Designing a minibinder for a gamma-glutamylcyclotransferase family protein

The binder covers a mostly helical surface on a gamma-glutamylcyclotransferase family protein from a Syntrophomonadaceae bacterium. Leucines and aromatic side chains lie there among arginines and acidic residues.

Target sequence: MGELVFVYGTLMREQGNHRRFFQGNPEVEFVDEGVVEGLGLYKVAAGYPGAVREKGAFTRGEVFRVSRRVLRSLDLLEDEGDLYIRRKTQVRLQSGAMVEAWVYLWNRKPDPKTRVSEHEQPWCSSSPTGKRIL

Starting binder, 76 residues: MKKKIAKKIIKQLKKLYKKSGERFFKNAYRKAEKALKKNNEKKVIEIKELVKVYNNKEYLKKEWEKLMRLIDEYLS

Here is the predicted structure of the unmutated complex.
């Protein structure tokens, strides 16, 4: 048994931190794609998004089941308690099911100019000049 | 003795950060500094286990293995 986590940035499949923390890890299982209503998505730093509570917005992402060790490693990655705050929220899965999962919420005031519109989601870090090394 | 090893652990984590550019290692050395300052071995064990989740690339493997040896020495 494990913890459900909804991710919307670098931990999604094909993204850099997916390769570092999830890919090939037996303590991690992909569950489904999903959407969290009431979250606005922002490019809060070079190469990283952050979501904040925002009425009328939504954030697209992916749900994984992870061990507690992996979840705590994600807390370290996200500087939980300072840069991001981890909270339980409801996720609508692509299958139609509703599940409760952990979400990392950006713990700063985002710049409105960095907003990722809903039709541009899911987020992707595919800038040629900002591409991560392997 | 433990303080000397603790300094080596921090130095090694900073080296991993500098070589990789990964904020994960920056966050790791900040947490390790606090834990080692308090001689909190339980937290150091936890940090070791969390860093082990990171899937190391070949070019970091030697630096990563040295980190593991230093942490094991601190805990021995």
């Amino acid at each position: 048994m494990g913890e459900l986590v909804f991710v919307y940035g670098t931990l999604m499949r094909e993204q850099g931190n997916h390769r570092r923390f999830f890919q090939g890890n037996p303590e991690v299982e992909f569950v489904d794609e999903g959407v969290v209503e009431g979250l606005g998505l922002y490019k809060v730093a070079a190469g990283y998004p952050g979501a904040v509570r925002e009425k009328g917005a939504f954030t697209r992402g992916e749900v994984f089941r992870v061990s507690r060790r992996v979840l705590r490693s994600l807390d370290l990655l996200e500087d939980e308690g300072d840069l991001y705050i981890r909270r339980k929220t409801q996720v609508r899965l692509q299958s139609g099911a509703m599940v409760e999962a952990w979400v990392y919420l950006w713990n700063r005031k985002p710049d409105p100019k960095t907003r990722v519109s809903e039709h541009e989601q899911p987020w992707c870090s595919s800038s040629p000049t900002g591409k991560r090394i392997l | 003795m433990k303080k000397k090893i603790a300094k080596k652990i921090i130095k090694q984590l900073k080296k991993l950060y500098k070589k990789s550019g990964e904020r994960f290692f920056k966050n790791a050395y900040r947490k390790a500094e606090k834990a080692l300052k308090k001689n909190n071995e339980k937290k150091v064990i936890e940090i070791k286990e969390l860093v082990k989740v990171y899937n190391n690339k070949e070019y970091l493997k030697k630096e990563w293995e040295k980190l593991m040896r230093l942490i094991d020495e601190y805990l021995s």

All structures and outcomes here are computed rather than measured, and come from assessing the interface of predicted complexes. Each round mutates the template, meaning the best binder so far, and is compared with it.

1. What happens with Arg30 to Lys, Lys31 to Phe and Leu50 to Gly? In helix 2, Arg30 has no steady partner and Lys31 touches target Leu76. In helix 3, Leu50 rests against target Arg72, Ser73 and Leu76.

Prediction: The set is expected to reduce affinity and is dropped. Lys30 pairs with target Asp79 and Asp82, and Phe31 meets target Leu76, but glycine keeps only a backbone hydrogen bond to target Ser73. The lost packing may outweigh the gains in this combination.

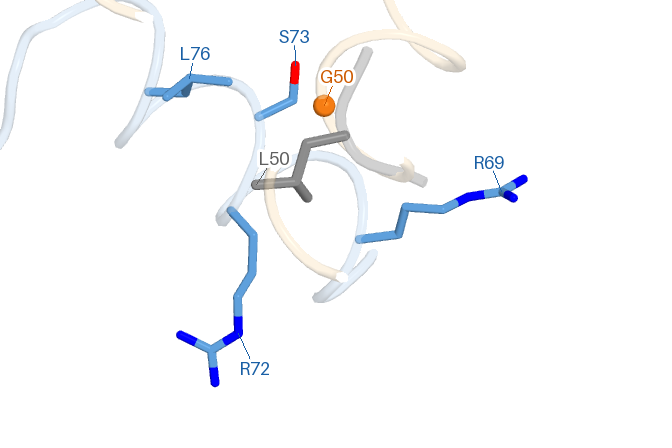
Leu50 to Gly near target Arg72, Ser73 and Leu76, with the old side chain gray, the new orange and target residues blue. Dashes in these pictures mark polar contacts in a single prediction; the text follows the consensus of the predictions, so the two can differ.

2. What if Leu50 to Gly comes with Lys57 to Asp? Loop residue Lys57 sits near the like charge of target Arg19.

Prediction: This pair is predicted to strengthen binding, and both mutations enter the template. Gly50 keeps its backbone bond, while Asp57 forms a salt bridge with target Arg20. Replacing repulsion with attraction plausibly repays the loss of leucine.

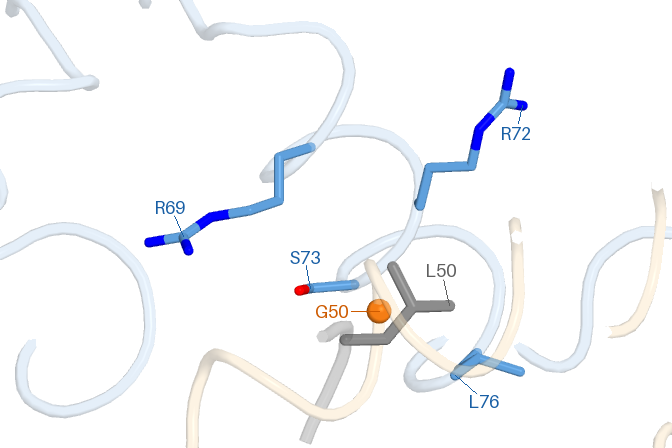
Leu50 to Gly beside target Arg69, Arg72, Ser73 and Leu76.

3. How do Glu49 to Asn and Val53 to Ile fare in helix 3? Glu49 grazes target Arg69, Arg72 and Ser73, while Val53 nestles against target Arg20, Phe21 and Ser73.

Prediction: They are predicted to be very harmful, and no reliable bound structure emerges. Isoleucine may crowd the site, and asparagine removes a negative charge near the arginines.

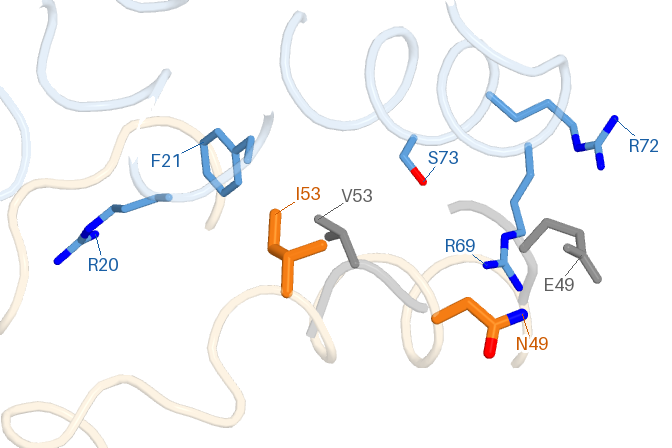
Val53 to Ile and Glu49 to Asn, with target Phe21, Arg69 and Ser73.

4. What follows from Arg30 to Lys, Glu46 to Lys and Val51 to Ile? Arg30 now pairs with target Asp79 and Asp82. In helix 3, Glu46 pairs with target Arg72 and Val51 brushes target Leu76.

Prediction: Binding is predicted to weaken sharply, leaving the binder's placement uncertain. Reversing the charge beside target Arg72 may be costly in this setting.

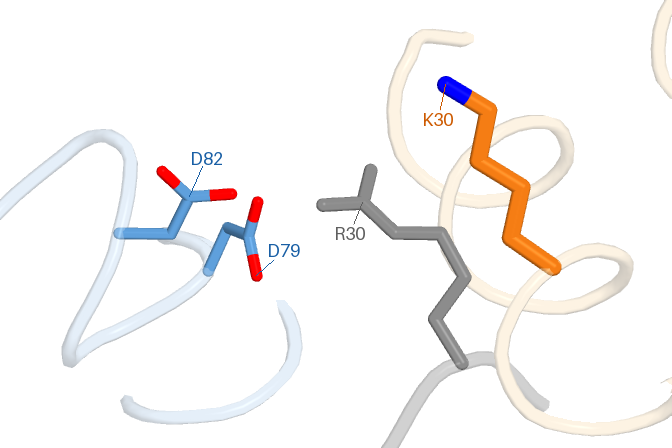
Arg30 to Lys beside target Asp79 and Asp82.

5. What about Arg23 to Met, Lys31 to Met and Glu46 to Gln? Arg23, in helix 2, skims target Leu83. Lys31 contacts target Leu76, Asp79 and Glu80, and Glu46 pairs with target Arg72.

Prediction: These mutations are expected to reduce affinity greatly. Met23 grazes target Tyr48, Met31 touches target Leu76 and Asp79, and Gln46 stays against target Arg72. Neutral side chains cannot keep the salt bridges, which may contribute.

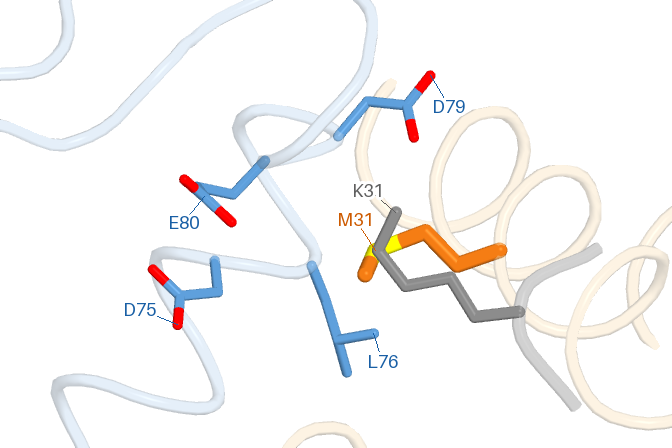
Lys31 to Met among target Leu76, Asp79 and Glu80.

6. What do Arg30 to Lys and Glu46 to Lys do with Val51 unchanged? The old side chains form the salt bridges described in round 4.

Prediction: The pair is predicted to weaken binding severely, again without a dependable complex. The loss in round 4 therefore does not require Ile51.

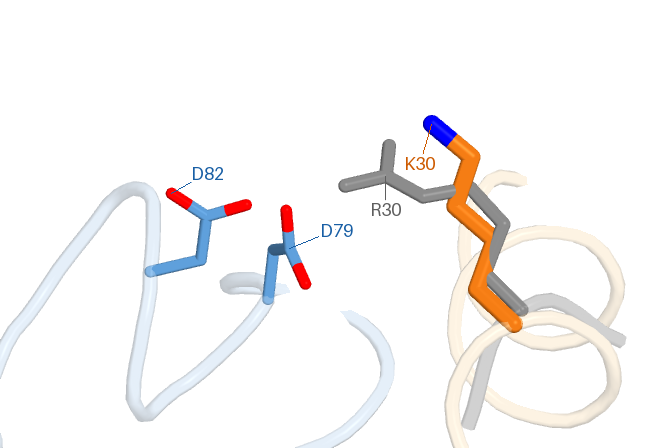
Arg30 to Lys, laid onto the earlier design's pose, near target Asp79 and Asp82.

7. How does the binder respond to Phe24 to Leu, Gly50 to Ile and Asp57 to Pro? Phe24, in helix 2, lies against target Phe21, Ser73, Leu76 and Leu77. Gly50 bonds to target Ser73, and Asp57 pairs with target Arg20.

Prediction: The combination is predicted to be very harmful, and the binder finds no clear position. Losing both an aromatic ring and a salt bridge is a plausible cause.

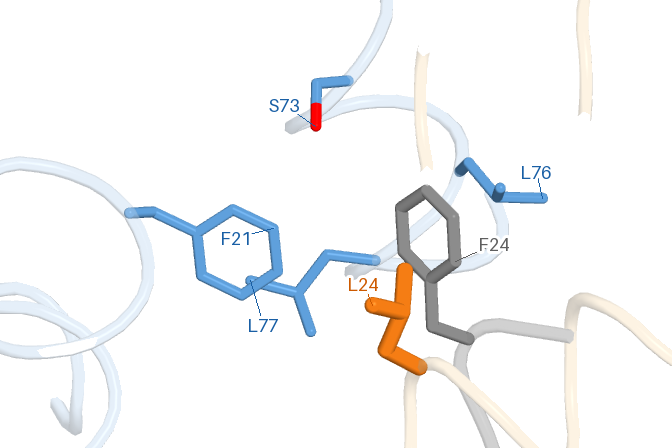
Phe24 to Leu amid target Phe21, Ser73, Leu76 and Leu77.

8. What comes of Glu49 to Asp, Gly50 to Leu and Val53 to Gln? All three old residues lie near target Ser73, and Val53 also touches target Arg20 and Phe21.

Prediction: Expected affinity falls steeply, with no trustworthy arrangement. The starting design accommodates Leu50, so suspicion leans toward the polar glutamine or the shortened acid.

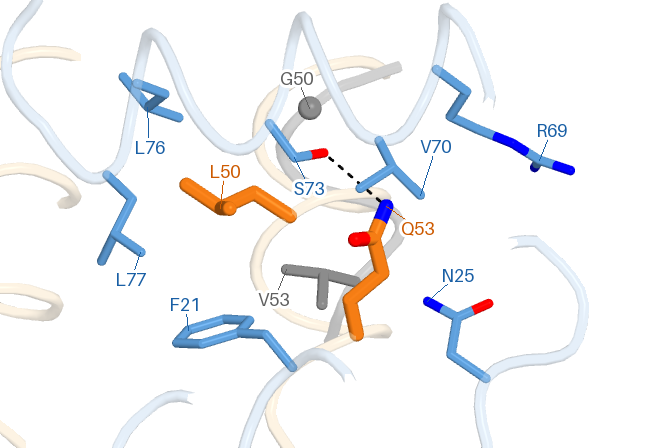
Val53 to Gln and Gly50 to Leu, with target Phe21, Ser73 and Leu76.

9. What is the effect of Phe24 to Asn, Asn27 to Ser and Gly50 to Arg? Phe24 covers the hydrophobic patch, and Gly50 bonds to target Ser73. Asn27, in helix 2, hydrogen-bonds to the backbone of target Leu76 and Leu77.

Prediction: Much weaker binding is predicted, and the complex is unresolved. Asparagine probably covers the patch poorly, and serine may be too short to reach the backbone.

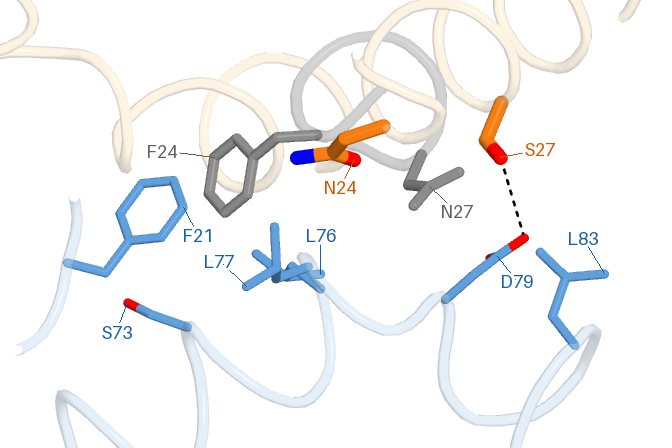
Phe24 to Asn and Asn27 to Ser near target Phe21, Leu76 and Leu77.

10. How about Lys31 to Phe, Glu46 to Lys and Val51 to Ile? Lys31 contacts target Leu76, Asp79 and Glu80, Glu46 pairs with target Arg72, and Val51 brushes target Leu76.

Prediction: Together they are expected to enhance affinity, and all join the template. Phe31 rests on target Leu76 and Asp79, while Ile51 stays peripheral. Lys46 pairs with target Asp75, despite nearby target Arg72 and Arg86. The contrast with round 4 suggests that the ring helps the binder tolerate this charge reversal.

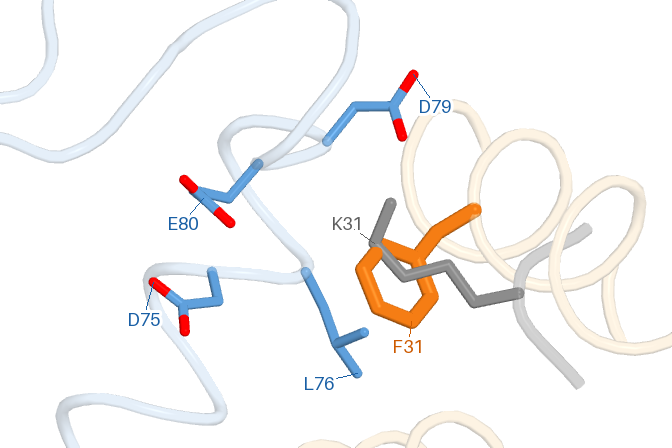
Lys31 to Phe among target Asp75, Leu76, Asp79 and Glu80.

11. What do Gln12 to Thr, Arg30 to Lys and Lys52 to Met bring? Gln12 in helix 1 and Lys52 in helix 3 lack steady partners, and Arg30 now only grazes target Asp79.

Prediction: They are predicted to be harmless but no improvement, so the template stays. Lys30 pairs with target Asp79 and Met52 touches target Arg69. Binder Lys34 loses its own bridge to that aspartate, perhaps cancelling the gain.

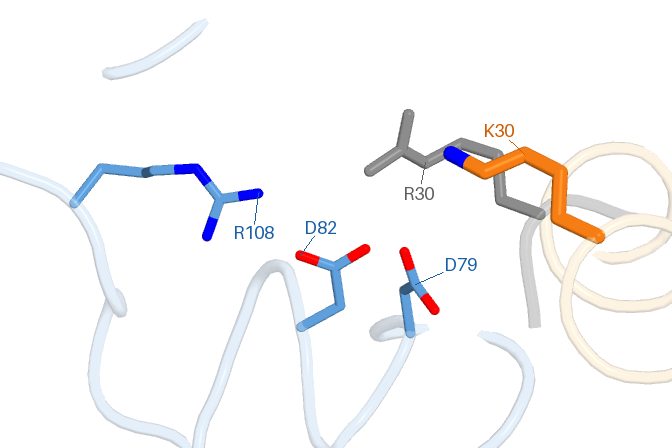
Arg30 to Lys near target Asp79, Asp82 and Arg108.

12. What happens with Asn27 to Leu, Ile47 to Tyr and Glu49 to Gln? Asn27 bonds to the backbone of target Leu77. In helix 3, Ile47 skims target Leu76 and Glu49 pairs with target Arg69.

Prediction: The set is predicted to weaken binding greatly, with no credible placement. Leucine cannot supply the hydrogen bond, nor glutamine the salt bridge, and either loss could matter.

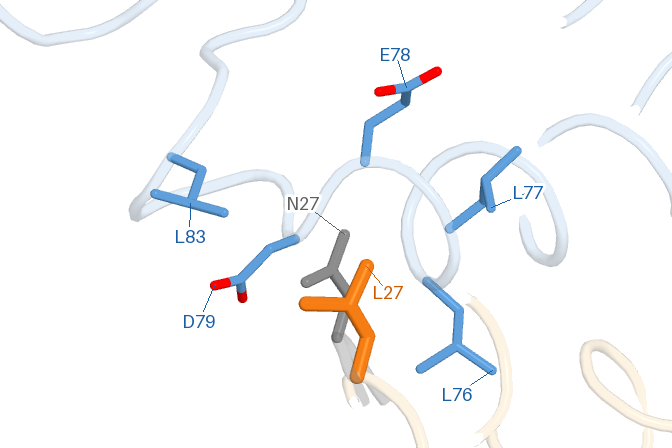
Asn27 to Leu beside target Leu76, Leu77 and Asp79.

13. How do Lys46 to Tyr, Glu49 to Trp and Tyr54 to Ile fare? Lys46 pairs with target Asp75, Glu49 pairs with target Arg69, and loop residue Tyr54 leans on target Arg20.

Prediction: A large reduction in affinity is expected, and the bound geometry is uncertain. Bulky rings may suit this charged edge poorly.

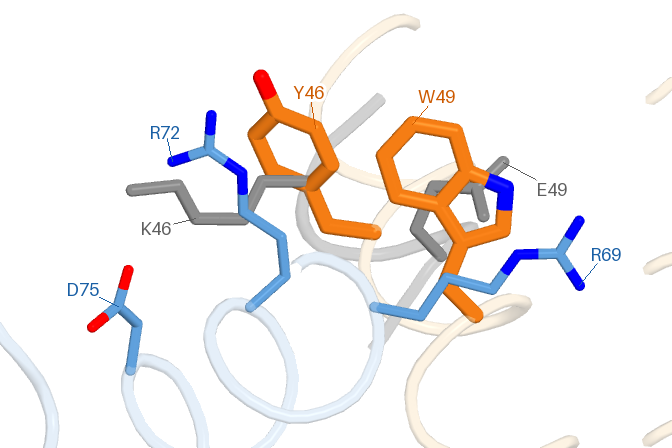
Lys46 to Tyr and Glu49 to Trp, with target Arg69, Arg72 and Asp75.

14. What about Asn27 to Val, Lys46 to Glu and Ile47 to Leu? The old residues meet the target at the Leu77 backbone, at Arg72 and Asp75, and lightly at Leu76, respectively.

Prediction: This trio is predicted to be very harmful. Val27 touches target Leu76 and Asp79, Glu46 meets target Arg72 without a salt bridge, and Leu47 remains marginal. As in round 12, losing the Asn27 hydrogen bond may contribute.

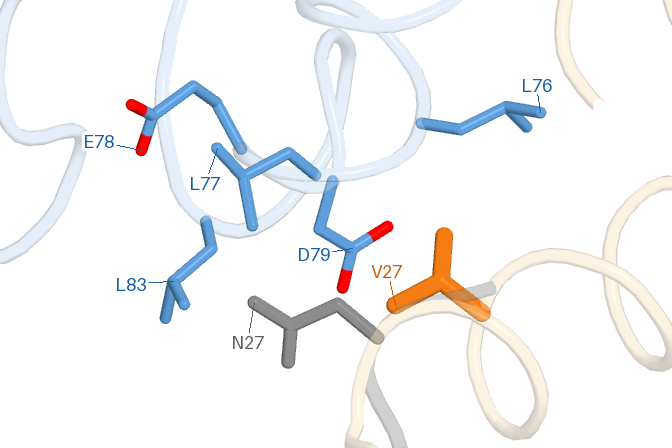
Asn27 to Val beside target Leu76, Leu77 and Asp79.

15. What follows from Tyr29 to Met, Arg30 to Lys and Asp72 to Asn? Binder Tyr29 in helix 2 and Asp72 in helix 4 make no lasting target contact, while Arg30 grazes target Asp79.

Prediction: The mutations are predicted to be helpful and are carried forward. Lys30 bridges to target Asp79 and Asp82, and binder Val53 gains contact with target Arg69 and Val70. Met29 and Asn72 stay off the interface. Lys30 brings no net gain in round 11's combination, so the contacts explain this result only partly.

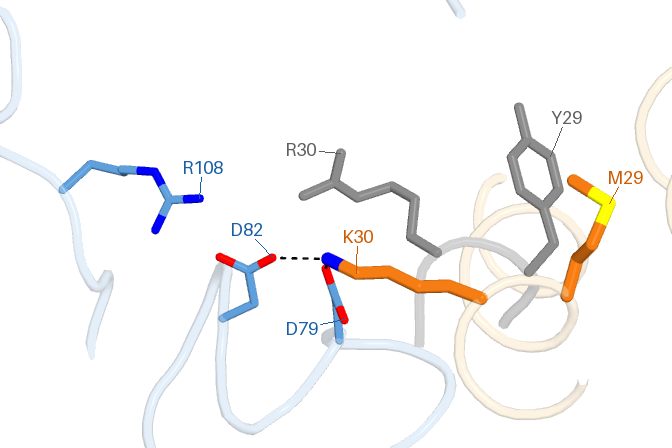
Arg30 to Lys and Tyr29 to Met, with target Asp79, Asp82 and Arg108.

16. What comes of Phe31 to Lys, Asn39 to Gly and Asn55 to Asp? Phe31 covers target Asp75, Leu76 and Asp79. In the binder's loops, Asn39 has no steady partner and Asn55 makes backbone hydrogen bonds to target Arg20.

Prediction: They are expected to reduce affinity sharply. Lys31 regains its contacts with target Leu76, Asp79 and Glu80, and Gly39 stays clear. Binder Asp55 loses hold of target Arg20, and binder Glu22 loses its bridge to it. That loosening, or the missing ring, may be responsible.

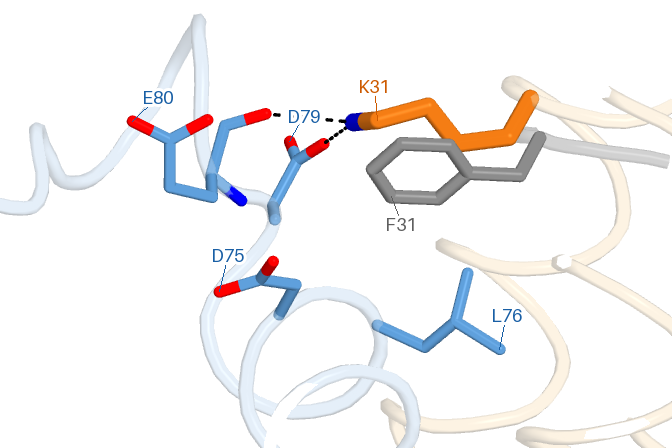
Phe31 to Lys among target Asp75, Leu76, Asp79 and Glu80.

17. What do Phe24 to Asn and Lys46 to Tyr do? Phe24 sits against target Phe21, Leu76 and Leu77, and Lys46 lies along target Arg72.

Prediction: Binding is predicted to weaken greatly, with no reliable complex. Stripping hydrophobic cover is a likely cause, though Tyr46 may share the blame.

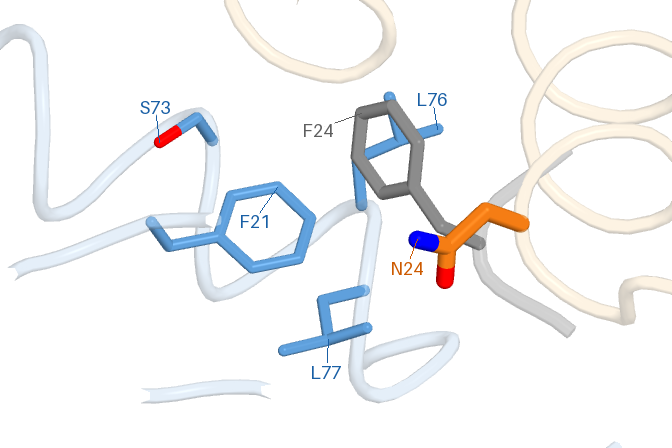
Phe24 to Asn amid target Phe21, Ser73, Leu76 and Leu77.

The best design is the template from round 15, predicted to bind far more strongly than the start. It carries Gly50 and Asp57 from round 2, Phe31, Lys46 and Ile51 from round 10, and Met29, Lys30 and Asn72 from round 15.

Final binder: MKKKIAKKIIKQLKKLYKKSGERFFKNAMKFAEKALKKNNEKKVIKIKEGIKVYNNDEYLKKEWEKLMRLINEYLS

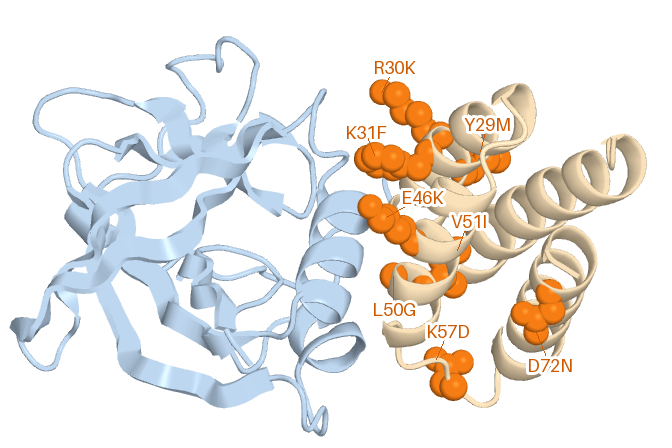
The whole final complex, with the target pale blue, the binder pale orange and side chains that differ from the start as orange spheres.

Because mutations come in groups, each position's preference is an inference. The predictions favor a hydrophobic center: Phe24 over target Phe21, Leu76 and Leu77, Phe31 on target Leu76, and a compact Val53 beside target Phe21 and Ser73. Binder Arg23, Asn27 and Asn55 secure this center with hydrogen bonds to the target backbone.

At the rim, the predictions mostly favor complementary charges. Glu22 and Asp57 face target Arg20, Glu49 faces target Arg69 and Arg72, Arg23 meets target Glu78, and Lys30 meets target Asp79 and Asp82. Binder Lys30, Lys46 and Gly50 depend on context, as each appears in both predicted gains and losses.

The predictions argue against combinations that remove the ring at binder position 24, drop the asparagine at 27 or 55, enlarge position 53, neutralize position 49 or put tyrosine at 46.